Mutations of a minibinder directed at a Bacteroidota cytidine deaminase

A lysine projecting from a strand, with a positive charge at the end of a long nonpolar stem, marked the binding site on the target, a cytidine deaminase from Bacteroidota. Helices and loops made up most of the surrounding surface. The binder was a helical protein of 83 residues. All structures and outcomes below were predicted by computation, and none was checked by experiment.

Target sequence: MKNLKLEIEYRFCQLDELDGQEQELVQKAISATANSYANYSHFHVGAALLFDNGKMMIGANQENAAFPSSLCAERSAIFAAQSQCPEQAITAIAIAAKNNKGLLEDPITPCGACRQVMLEVEDRYKHPVRVFLYGTRGIYCFDSVKDLMPFSFVDANMR

Starting binder sequence: GWNRVQNLMLNVVVLILETAGHRNKEARRLVEELFRLVRAKKADIKKIRETLERVEKFLKKRGKEEDYEDYREEIEELLEEMA

The predicted pose of the binder on its target:
Amino acid sequence: MKNLKLEIEYRFCQLDELDGQEQELVQKAISATANSYANYSHFHVGAALLFDNGKMMIGANQENAAFPSSLCAERSAIFAAQSQCPEQAITAIAIAAKNNKGLLEDPITPCGACRQVMLEVEDRYKHPVRVFLYGTRGIYCFDSVKDLMPFSFVDANMR
Amino acid sequence: GWNRVQNLMLNVVVLILETAGHRNKEARRLVEELFRLVRAKKADIKKIRETLERVEKFLKKRGKEEDYEDYREEIEELLEEMA
């Protein structure tokens, strides 16, 4: 029997410790929470994507009375981006959330389905996607989606 | 400190957008000004107070003054401590 370790490095930052582009990305994710339709959970999530050309695109969660028809903020942004700008690599994503008390103090993390979709983006464009998870106490910053899913499944794993 | 004021102003941004939407011209101007103030290295106390008064008038016309008052009160207390 061999016991092994995997270490994951990430940063916990205040808003003013981010560069101007990173601050704008986080702010767009925060603004996107206002576009959320969350009649059932009252949990509003906003996401913002950064493209390799410096442009940004947002998404927000869209709930449905038939719960499986709901779509998370991350996937709403990514699928729109891939449909509208398929040749443009996504290089970063920011995520923010609010409940009835306002923006969350502790950052929210993507669900497993959203992590797998985000990981596929890294594989498709051959570029890491930086991840910024906003909370009012601070922002978790990851250099790659792989840090959220360390034993991952992509095309290379099937070869 | 300044970080808490910044975060409270970001909550105000969301409230403005939820109240009036992204296409309202006055809402967009207020949101853009709040983002500009949030990006500053330190608080521009007089400009923040001026903007908070304009936000109050905007939200009061739309029946949202109660949702806003707690944010404004906490911001004012923090700004007073920083002055």

The binder's first helix lay across the site, reaching that lysine, Lys98, while its second helix met the target's Gln27. Each mutant was made from, and compared with, the working design, meaning the best binder up to that point. All mutations were in the binder.

Mutant 1. Valine 14 was changed to leucine. In the first helix, the valine had packed against the target's Ile30, Lys98 and Leu103. The variant was predicted to bind less avidly than the working design and was set aside. It could not be placed reliably on the target. Leucine is also nonpolar but reaches farther, so the space between these residues may have been too small for it.

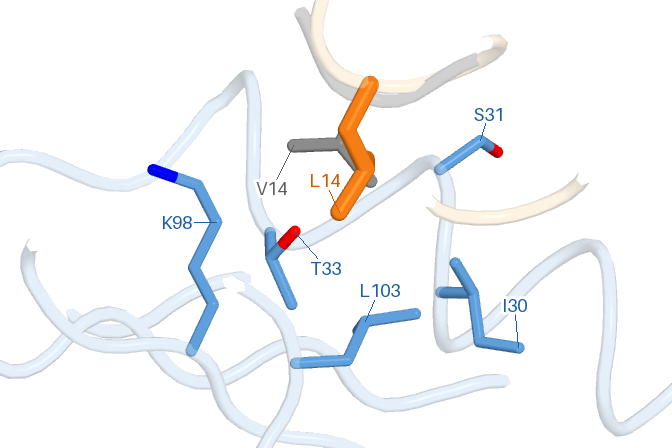
Valine 14 to leucine near Ile30, Lys98 and Leu103, with the old side chain gray, the new one orange and target residues blue. Throughout, dashed lines are the polar contacts of just the one model drawn; a bond that most other predictions lack is treated as absent in the text.

Mutant 2. Asparagine 3 was changed to leucine and glutamate 18 to aspartate. Asn3 had hydrogen-bonded to the target's Gln14; Glu18 had rested on its Ala34 and Lys98, forming a salt bridge with the lysine. With both mutations, the binder was expected to grip more loosely, and neither was kept. Leu3 touched Gln14 without a hydrogen bond. The shorter Asp18 retained the salt bridge but not the packing, and the binder's Val14 lost contact with the target's Ile30. Any of these losses could have contributed.

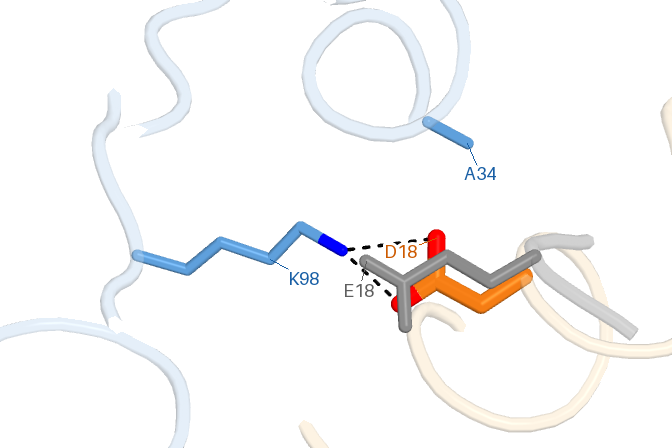
Glutamate 18 to aspartate, with target Ala34 and Lys98.

Mutant 3. Asparagine 3, the hydrogen-bonding partner of the target's Gln14, was changed to alanine. Predicted affinity held, and the working design stayed as it was. Ala3 made no persistent contact, which suggested that this bond near the end of the helix was worth little, perhaps because water could replace it.

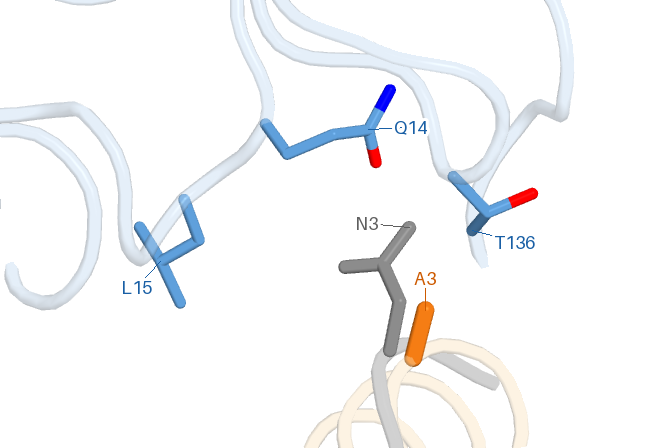
Asparagine 3 to alanine, with target Gln14, Leu15 and Thr136.

Mutant 4. Glutamine 6 was changed to arginine and valine 38 to isoleucine. Gln6 had made no lasting target contact, while Val38, in the second helix, had grazed the target's Leu15 and Gln27. Carrying the pair, the binder was improved in predicted binding and became the working design. Arg6 lay against the target's Leu15 and formed a salt bridge with its Asp16. Ile38 only brushed Gln27, and the binder's Asn3 loosened its contact with the target's Gln14. Arginine's long stem and positive tip suited the neighboring leucine and aspartate, although its effect was not separated from that of Ile38.

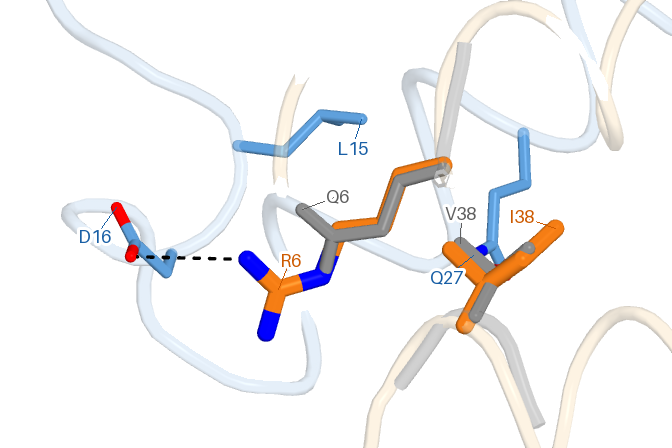
Glutamine 6 to arginine and valine 38 to isoleucine, with target Leu15, Asp16 and Gln27.

Mutant 5. Valine 13 was changed to isoleucine and leucine 17 to threonine. Both had faced the target's Ser31, the valine lightly and the leucine closely. The computed strength of binding shrank sharply, and the pair was dropped. Ile13 remained marginal, Thr17 met the target's Ala34 instead of Ser31, and the binder's Glu18 stopped packing against Lys98. Threonine offers less nonpolar surface, and both new residues are β-branched, which helices tend to disfavor; either factor may have mattered.

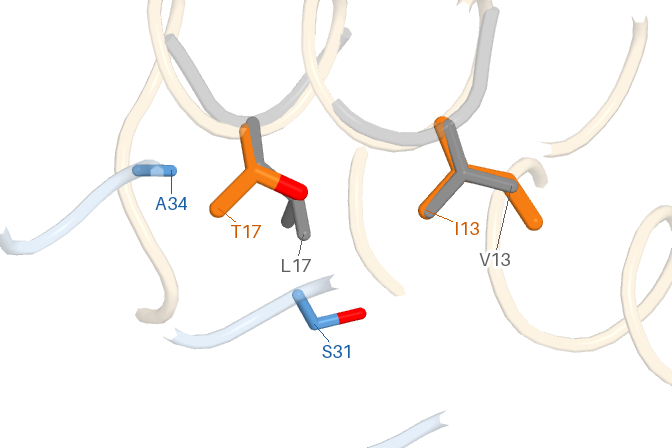
Leucine 17 to threonine and valine 13 to isoleucine, with target Ser31 and Ala34.

Mutant 6. Arginine 6 was changed to tyrosine and glutamate 18 to leucine. The old residues had formed salt bridges with the target's Asp16 and Lys98, respectively. This variant was predicted to bind far less avidly and was discarded. Tyr6 merely skimmed the target's Leu15, Leu18 kept only Ala34, and the binder's Arg39 lost its hydrogen bond to Gln27. Removing charge pairs at both ends of the helix probably explained the decline, though their shares were unknown.

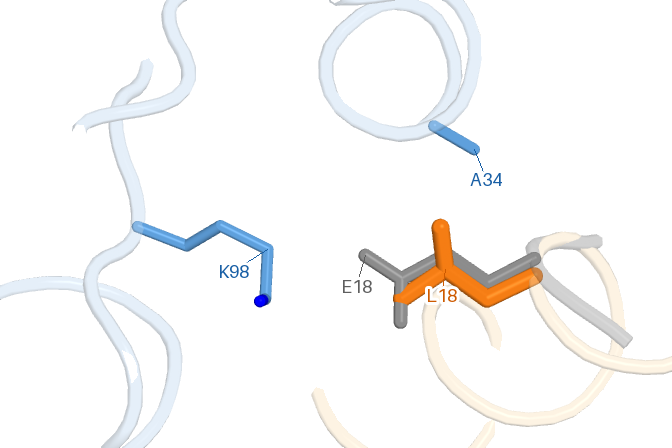
Glutamate 18 to leucine, with target Ala34 and Lys98.

Mutant 7. Asparagine 3 was changed to tyrosine and phenylalanine 35 to asparagine. Asn3 had by then only faint contact with the target's Gln14, Leu15 and Asp16, whereas Phe35, in the second helix, had leaned on its Gln27. The mutant was expected to grip about as tightly as the working design, which was retained. Tyr3 hardly reached Gln14. The binder's new Asn35 still packed against Gln27, now joined by Arg39, so an aromatic ring seemed unnecessary there.

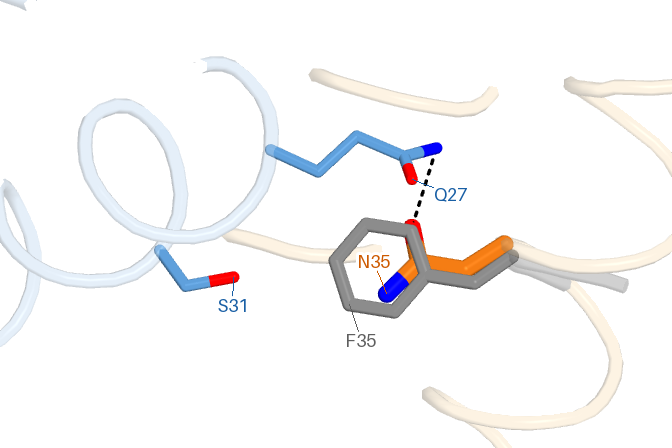
Phenylalanine 35 to asparagine, with target Gln27 and Ser31.

Mutant 8. Asparagine 7 was changed to arginine and glutamate 18 to tyrosine. Asn7 had hydrogen-bonded to the target's Tyr134 and the backbone of its Thr136; Glu18 had paired with its Lys98. Predicted affinity fell steeply, and the mutations were abandoned. No dependable binding position emerged. Arginine was probably too long to reproduce the small amide's bonds, and tyrosine lacked the charge to pair with lysine, but neither was tested alone.

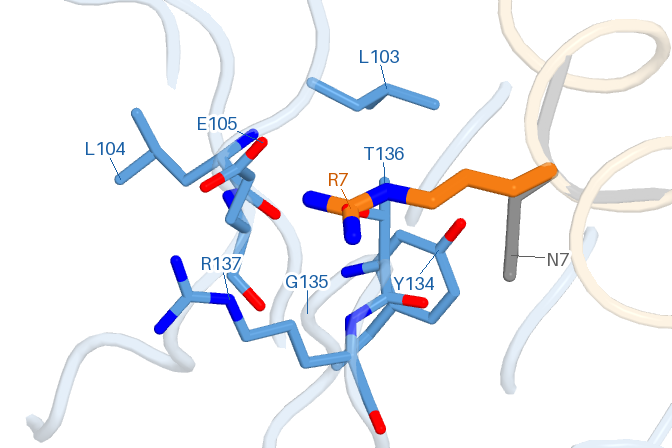
Asparagine 7 to arginine, overlaid on the earlier design's pose, with target Leu103, Tyr134 and Thr136.

Mutant 9. Leucine 10 was changed to glutamate and glutamate 18 to aspartate. Leu10 had sat against the target's Ile30 and Tyr134, and Glu18 against its Ala34 and Lys98. Carrying these, the binder was severely impaired in predicted binding and was not pursued. Its placement was uncertain. Since Asp18 had preserved the salt bridge in mutant 2, the likelier cause was the cost of burying Glu10's charge against a hydrophobic patch.

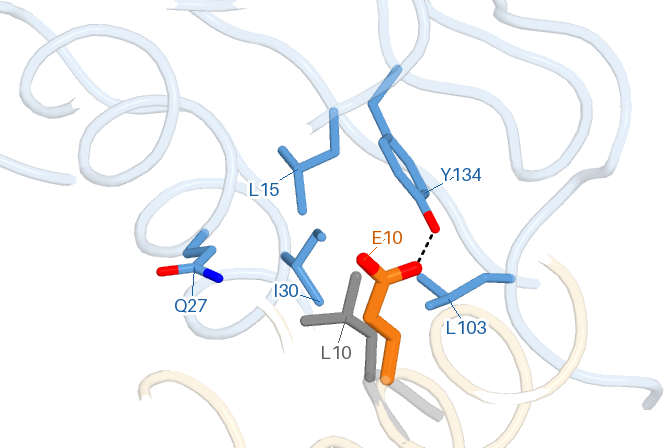
Leucine 10 to glutamate, with target Ile30, Leu103 and Tyr134.

Mutant 10. Leucine 10 was changed to isoleucine and leucine 17 to phenylalanine. The first had contacted the target's Ile30 and Tyr134, the second its Ser31. The modelled strength of binding shrank greatly, leaving the working design in place. No convincing complex was found. Both mutations preserved hydrophobicity, so shape was the probable difficulty: isoleucine branches nearer the backbone, and phenylalanine may have crowded the target's helix.

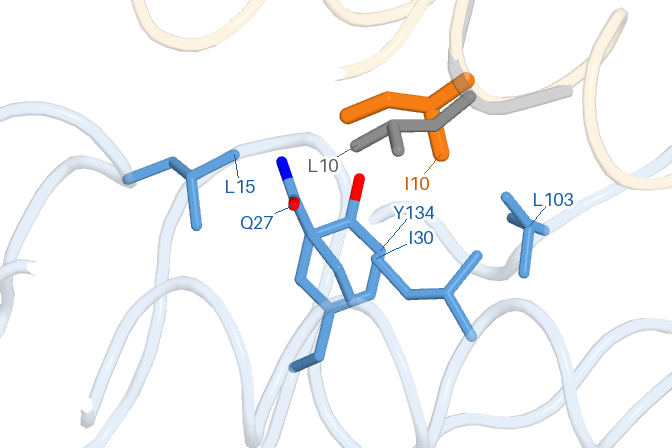
Leucine 10 to isoleucine, with target Ile30, Leu103 and Tyr134.

Mutant 11. Arginine 6 was changed to threonine and asparagine 11 to aspartate. Arg6 had engaged the target's Leu15 and Asp16, while Asn11 had lain against its Leu103 and hydrogen-bonded to that residue's backbone. The variant was predicted to bind much less avidly and was rejected. It had no well-defined position on the target. Threonine could not form the salt bridge, and aspartate, unlike asparagine, has no side-chain donor for a backbone carbonyl; both changes may have been costly.

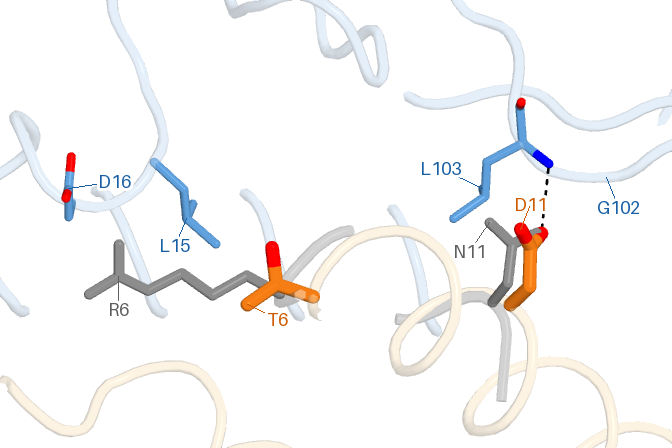
Asparagine 11 to aspartate and arginine 6 to threonine, with target Leu15, Asp16 and Leu103.

Mutant 12. Phenylalanine 35, which had rested on the target's Gln27, was changed to asparagine, this time alone. The binder was expected to grip more tightly and became the working design. Its Asn35 kept the packing and added a backbone hydrogen bond to Gln27, while its Arg39 settled against the target's Gln23 and Gln27. A smaller, polar residue may have let the second helix sit closer to these glutamines. Tyr3 had apparently offset the benefit in mutant 7, for reasons the contacts left unclear.

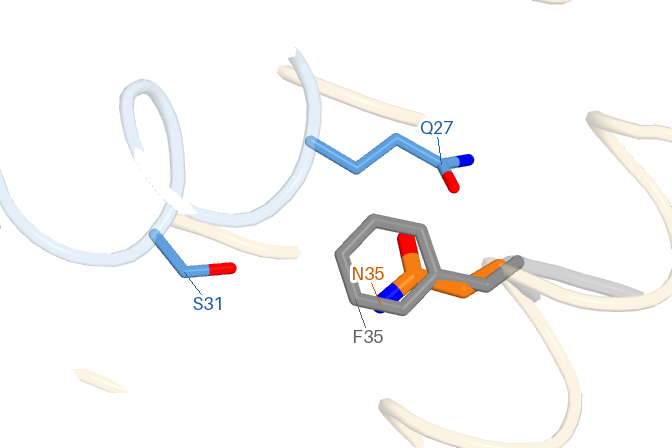
Phenylalanine 35 to asparagine, with target Gln27 and Ser31.

Mutant 13. Leucine 10 was changed to tryptophan and arginine 39 to threonine. Leu10 had touched the target's Ile30 and Tyr134; Arg39 had lain along its Gln23 and Gln27, hydrogen-bonding to the latter. Predicted affinity fell, and the pair was not kept. Trp10 extended its contacts to the target's Leu15, Val26 and Gln27, but Thr39 scarcely reached Gln23. The binder's Asn35 also lost its backbone hydrogen bond, and Arg6 its packing on Asp16. The ring may have wedged the surfaces apart, or its extra contacts may have failed to compensate for losing Arg39.

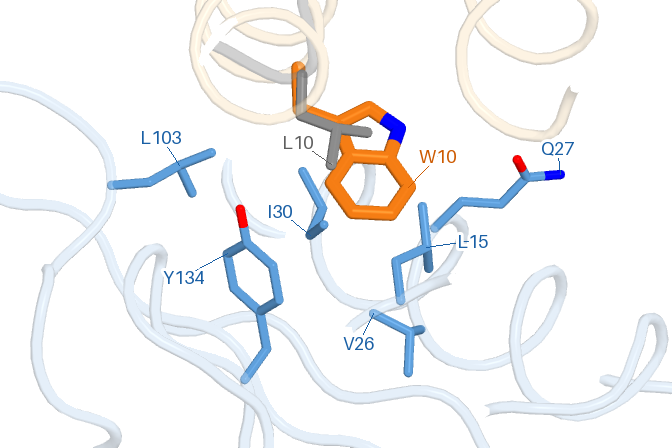
Leucine 10 to tryptophan, with target Leu15, Val26, Gln27, Ile30 and Tyr134.

Mutant 14. Valine 14 was changed to phenylalanine and tyrosine 71 to glutamate. Val14 had packed against the target's Ile30 and Lys98, and Tyr71, in the fourth helix, had brushed its Lys101 and Gly102. Carrying both, the binder was greatly impaired in computed binding and was set aside. It could not be docked with confidence. Together with mutant 1, this suggested little spare room at position 14, although Glu71 may have contributed.

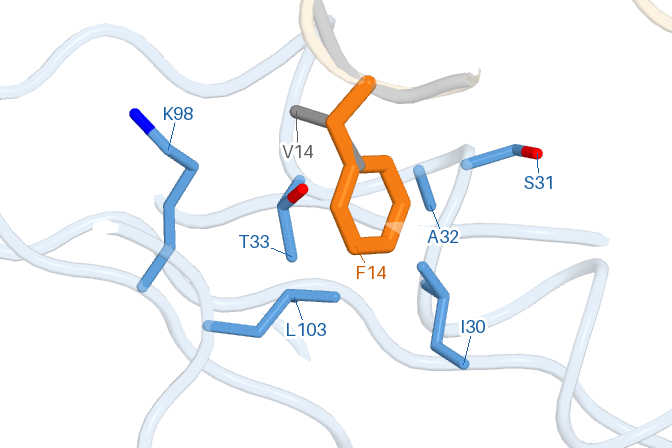
Valine 14 to phenylalanine, overlaid on the earlier design's pose, with target Ile30, Lys98 and Leu103.

Mutant 15. The binder's asparagine 35, which had packed against and hydrogen-bonded to the target's Gln27, was changed to histidine. The predicted strength of binding persisted, and asparagine was retained. His35 kept the packing without the backbone bond; the binder's Arg39 lost contact with the target's Gln23, while Arg6 gained it with Leu15. Polarity and modest size may thus have mattered more than that particular bond.

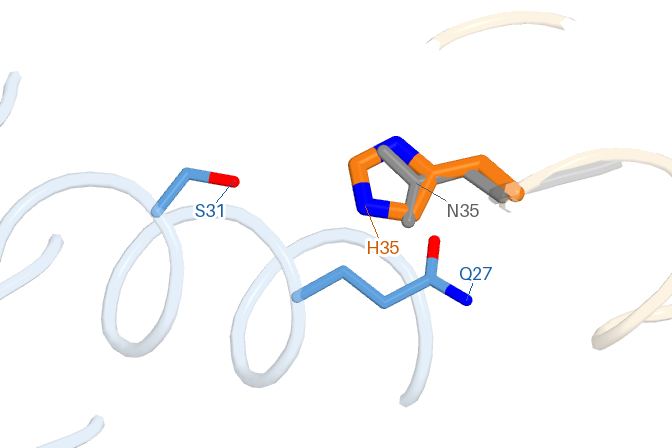
Asparagine 35 to histidine, with target Gln27 and Ser31.

Mutant 16. Glutamate 18 was changed to aspartate and tyrosine 71 to arginine. Glu18 had contacted the target's Ala34 and Lys98, and Tyr71 had grazed its Lys101 and Gly102. The variant was predicted to bind about as well as the working design and was not adopted. Asp18 again kept only the salt bridge, and the binder's Val14 again lost the target's Ile30. New hydrogen bonds from the binder's Arg71 and Asn3 to the backbones of Lys101 and Asp16, respectively, may have balanced those losses.

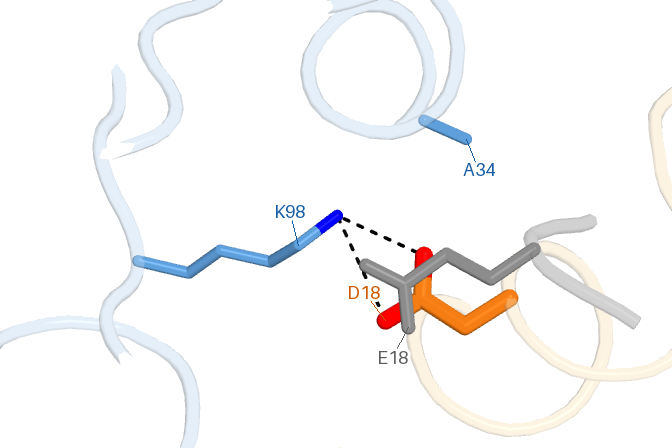
Glutamate 18 to aspartate, with target Ala34 and Lys98.

Mutant 17. Histidine 22 was changed to valine and tyrosine 71 to tryptophan. His22, in the loop after the first helix, had hydrogen-bonded to the target's Asn35, while Tyr71 had lightly touched its Lys101 and Gly102. The binder was expected to grip more tightly and became the working design. Val22 packed against the target's Ala34 and Asn35, and the binder's Leu17 also reached Ala34. Arg6 shifted its packing from the target's Asp16 to Leu15, and Trp71 stayed peripheral. Better nonpolar coverage of Ala34 was a plausible explanation, though an effect of Trp71 could not be excluded.

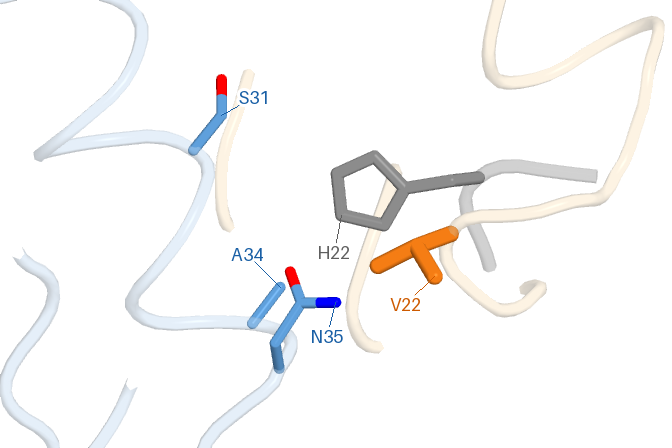
Histidine 22 to valine, with target Ser31, Ala34 and Asn35.

Mutant 18. Arginine 4 was changed to histidine and arginine 6 to isoleucine. Arg4 had no regular target contact, whereas Arg6 had lain on the target's Leu15 and paired with its Asp16. Predicted affinity fell sharply, and neither mutation was kept. The binder's position became uncertain. Loss of the salt bridge was a likely factor, as in mutants 6 and 11, although each also carried a second mutation.

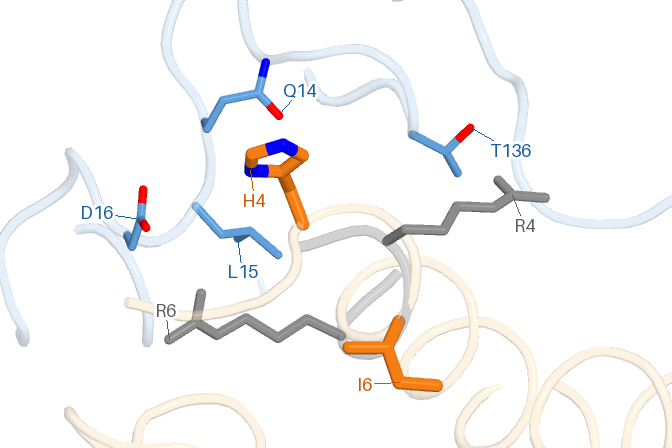
Arginine 4 to histidine and arginine 6 to isoleucine, overlaid on the earlier design's pose, with target Gln14, Leu15 and Asp16.

The best design overall was mutant 17, which had a confidently modelled interface and was predicted to bind far better than the starting binder. It combined glutamine 6 to arginine, histidine 22 to valine, phenylalanine 35 to asparagine, valine 38 to isoleucine and tyrosine 71 to tryptophan.

Final binder sequence: GWNRVRNLMLNVVVLILETAGVRNKEARRLVEELNRLIRAKKADIKKIRETLERVEKFLKKRGKEEDYEDWREEIEELLEEMA

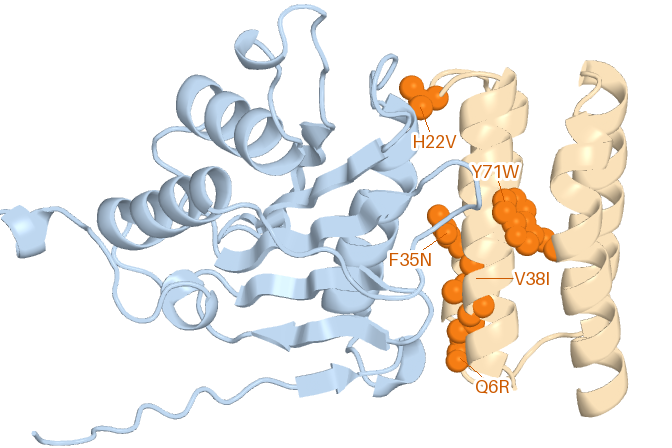
The final complex, with the target pale blue, the binder pale orange and side chains that differ from the start as orange spheres.

The predictions favored a first helix with a closely fitted nonpolar center: Leu10 against the target's Ile30 and Tyr134, Val14 against its Ile30, Lys98 and Leu103, and Leu17 against its Ser31 and Ala34. Opposite charges flanked this center, with the binder's Arg6 facing the target's Asp16 and Glu18 facing Lys98; aspartate at position 18 kept the charge pair but packed less well. The binder's Asn7 and Asn11 supplied compact amides for hydrogen bonds to the target's Tyr134 and the backbones of Thr136 and Leu103.

Beyond that helix, the predictions favored a small nonpolar residue at binder position 22 beside the target's Ala34, and asparagine or histidine at position 35, with Arg39, beside its Gln27. Position 3 tolerated alanine. Many of these preferences rested on paired mutations and were therefore tentative. The changes to avoid, by these predictions, were enlarging Val14, charging or reshaping Leu10, resizing Leu17, replacing the amides at 7 and 11 with charged groups, shortening Arg39, and removing either flanking charge.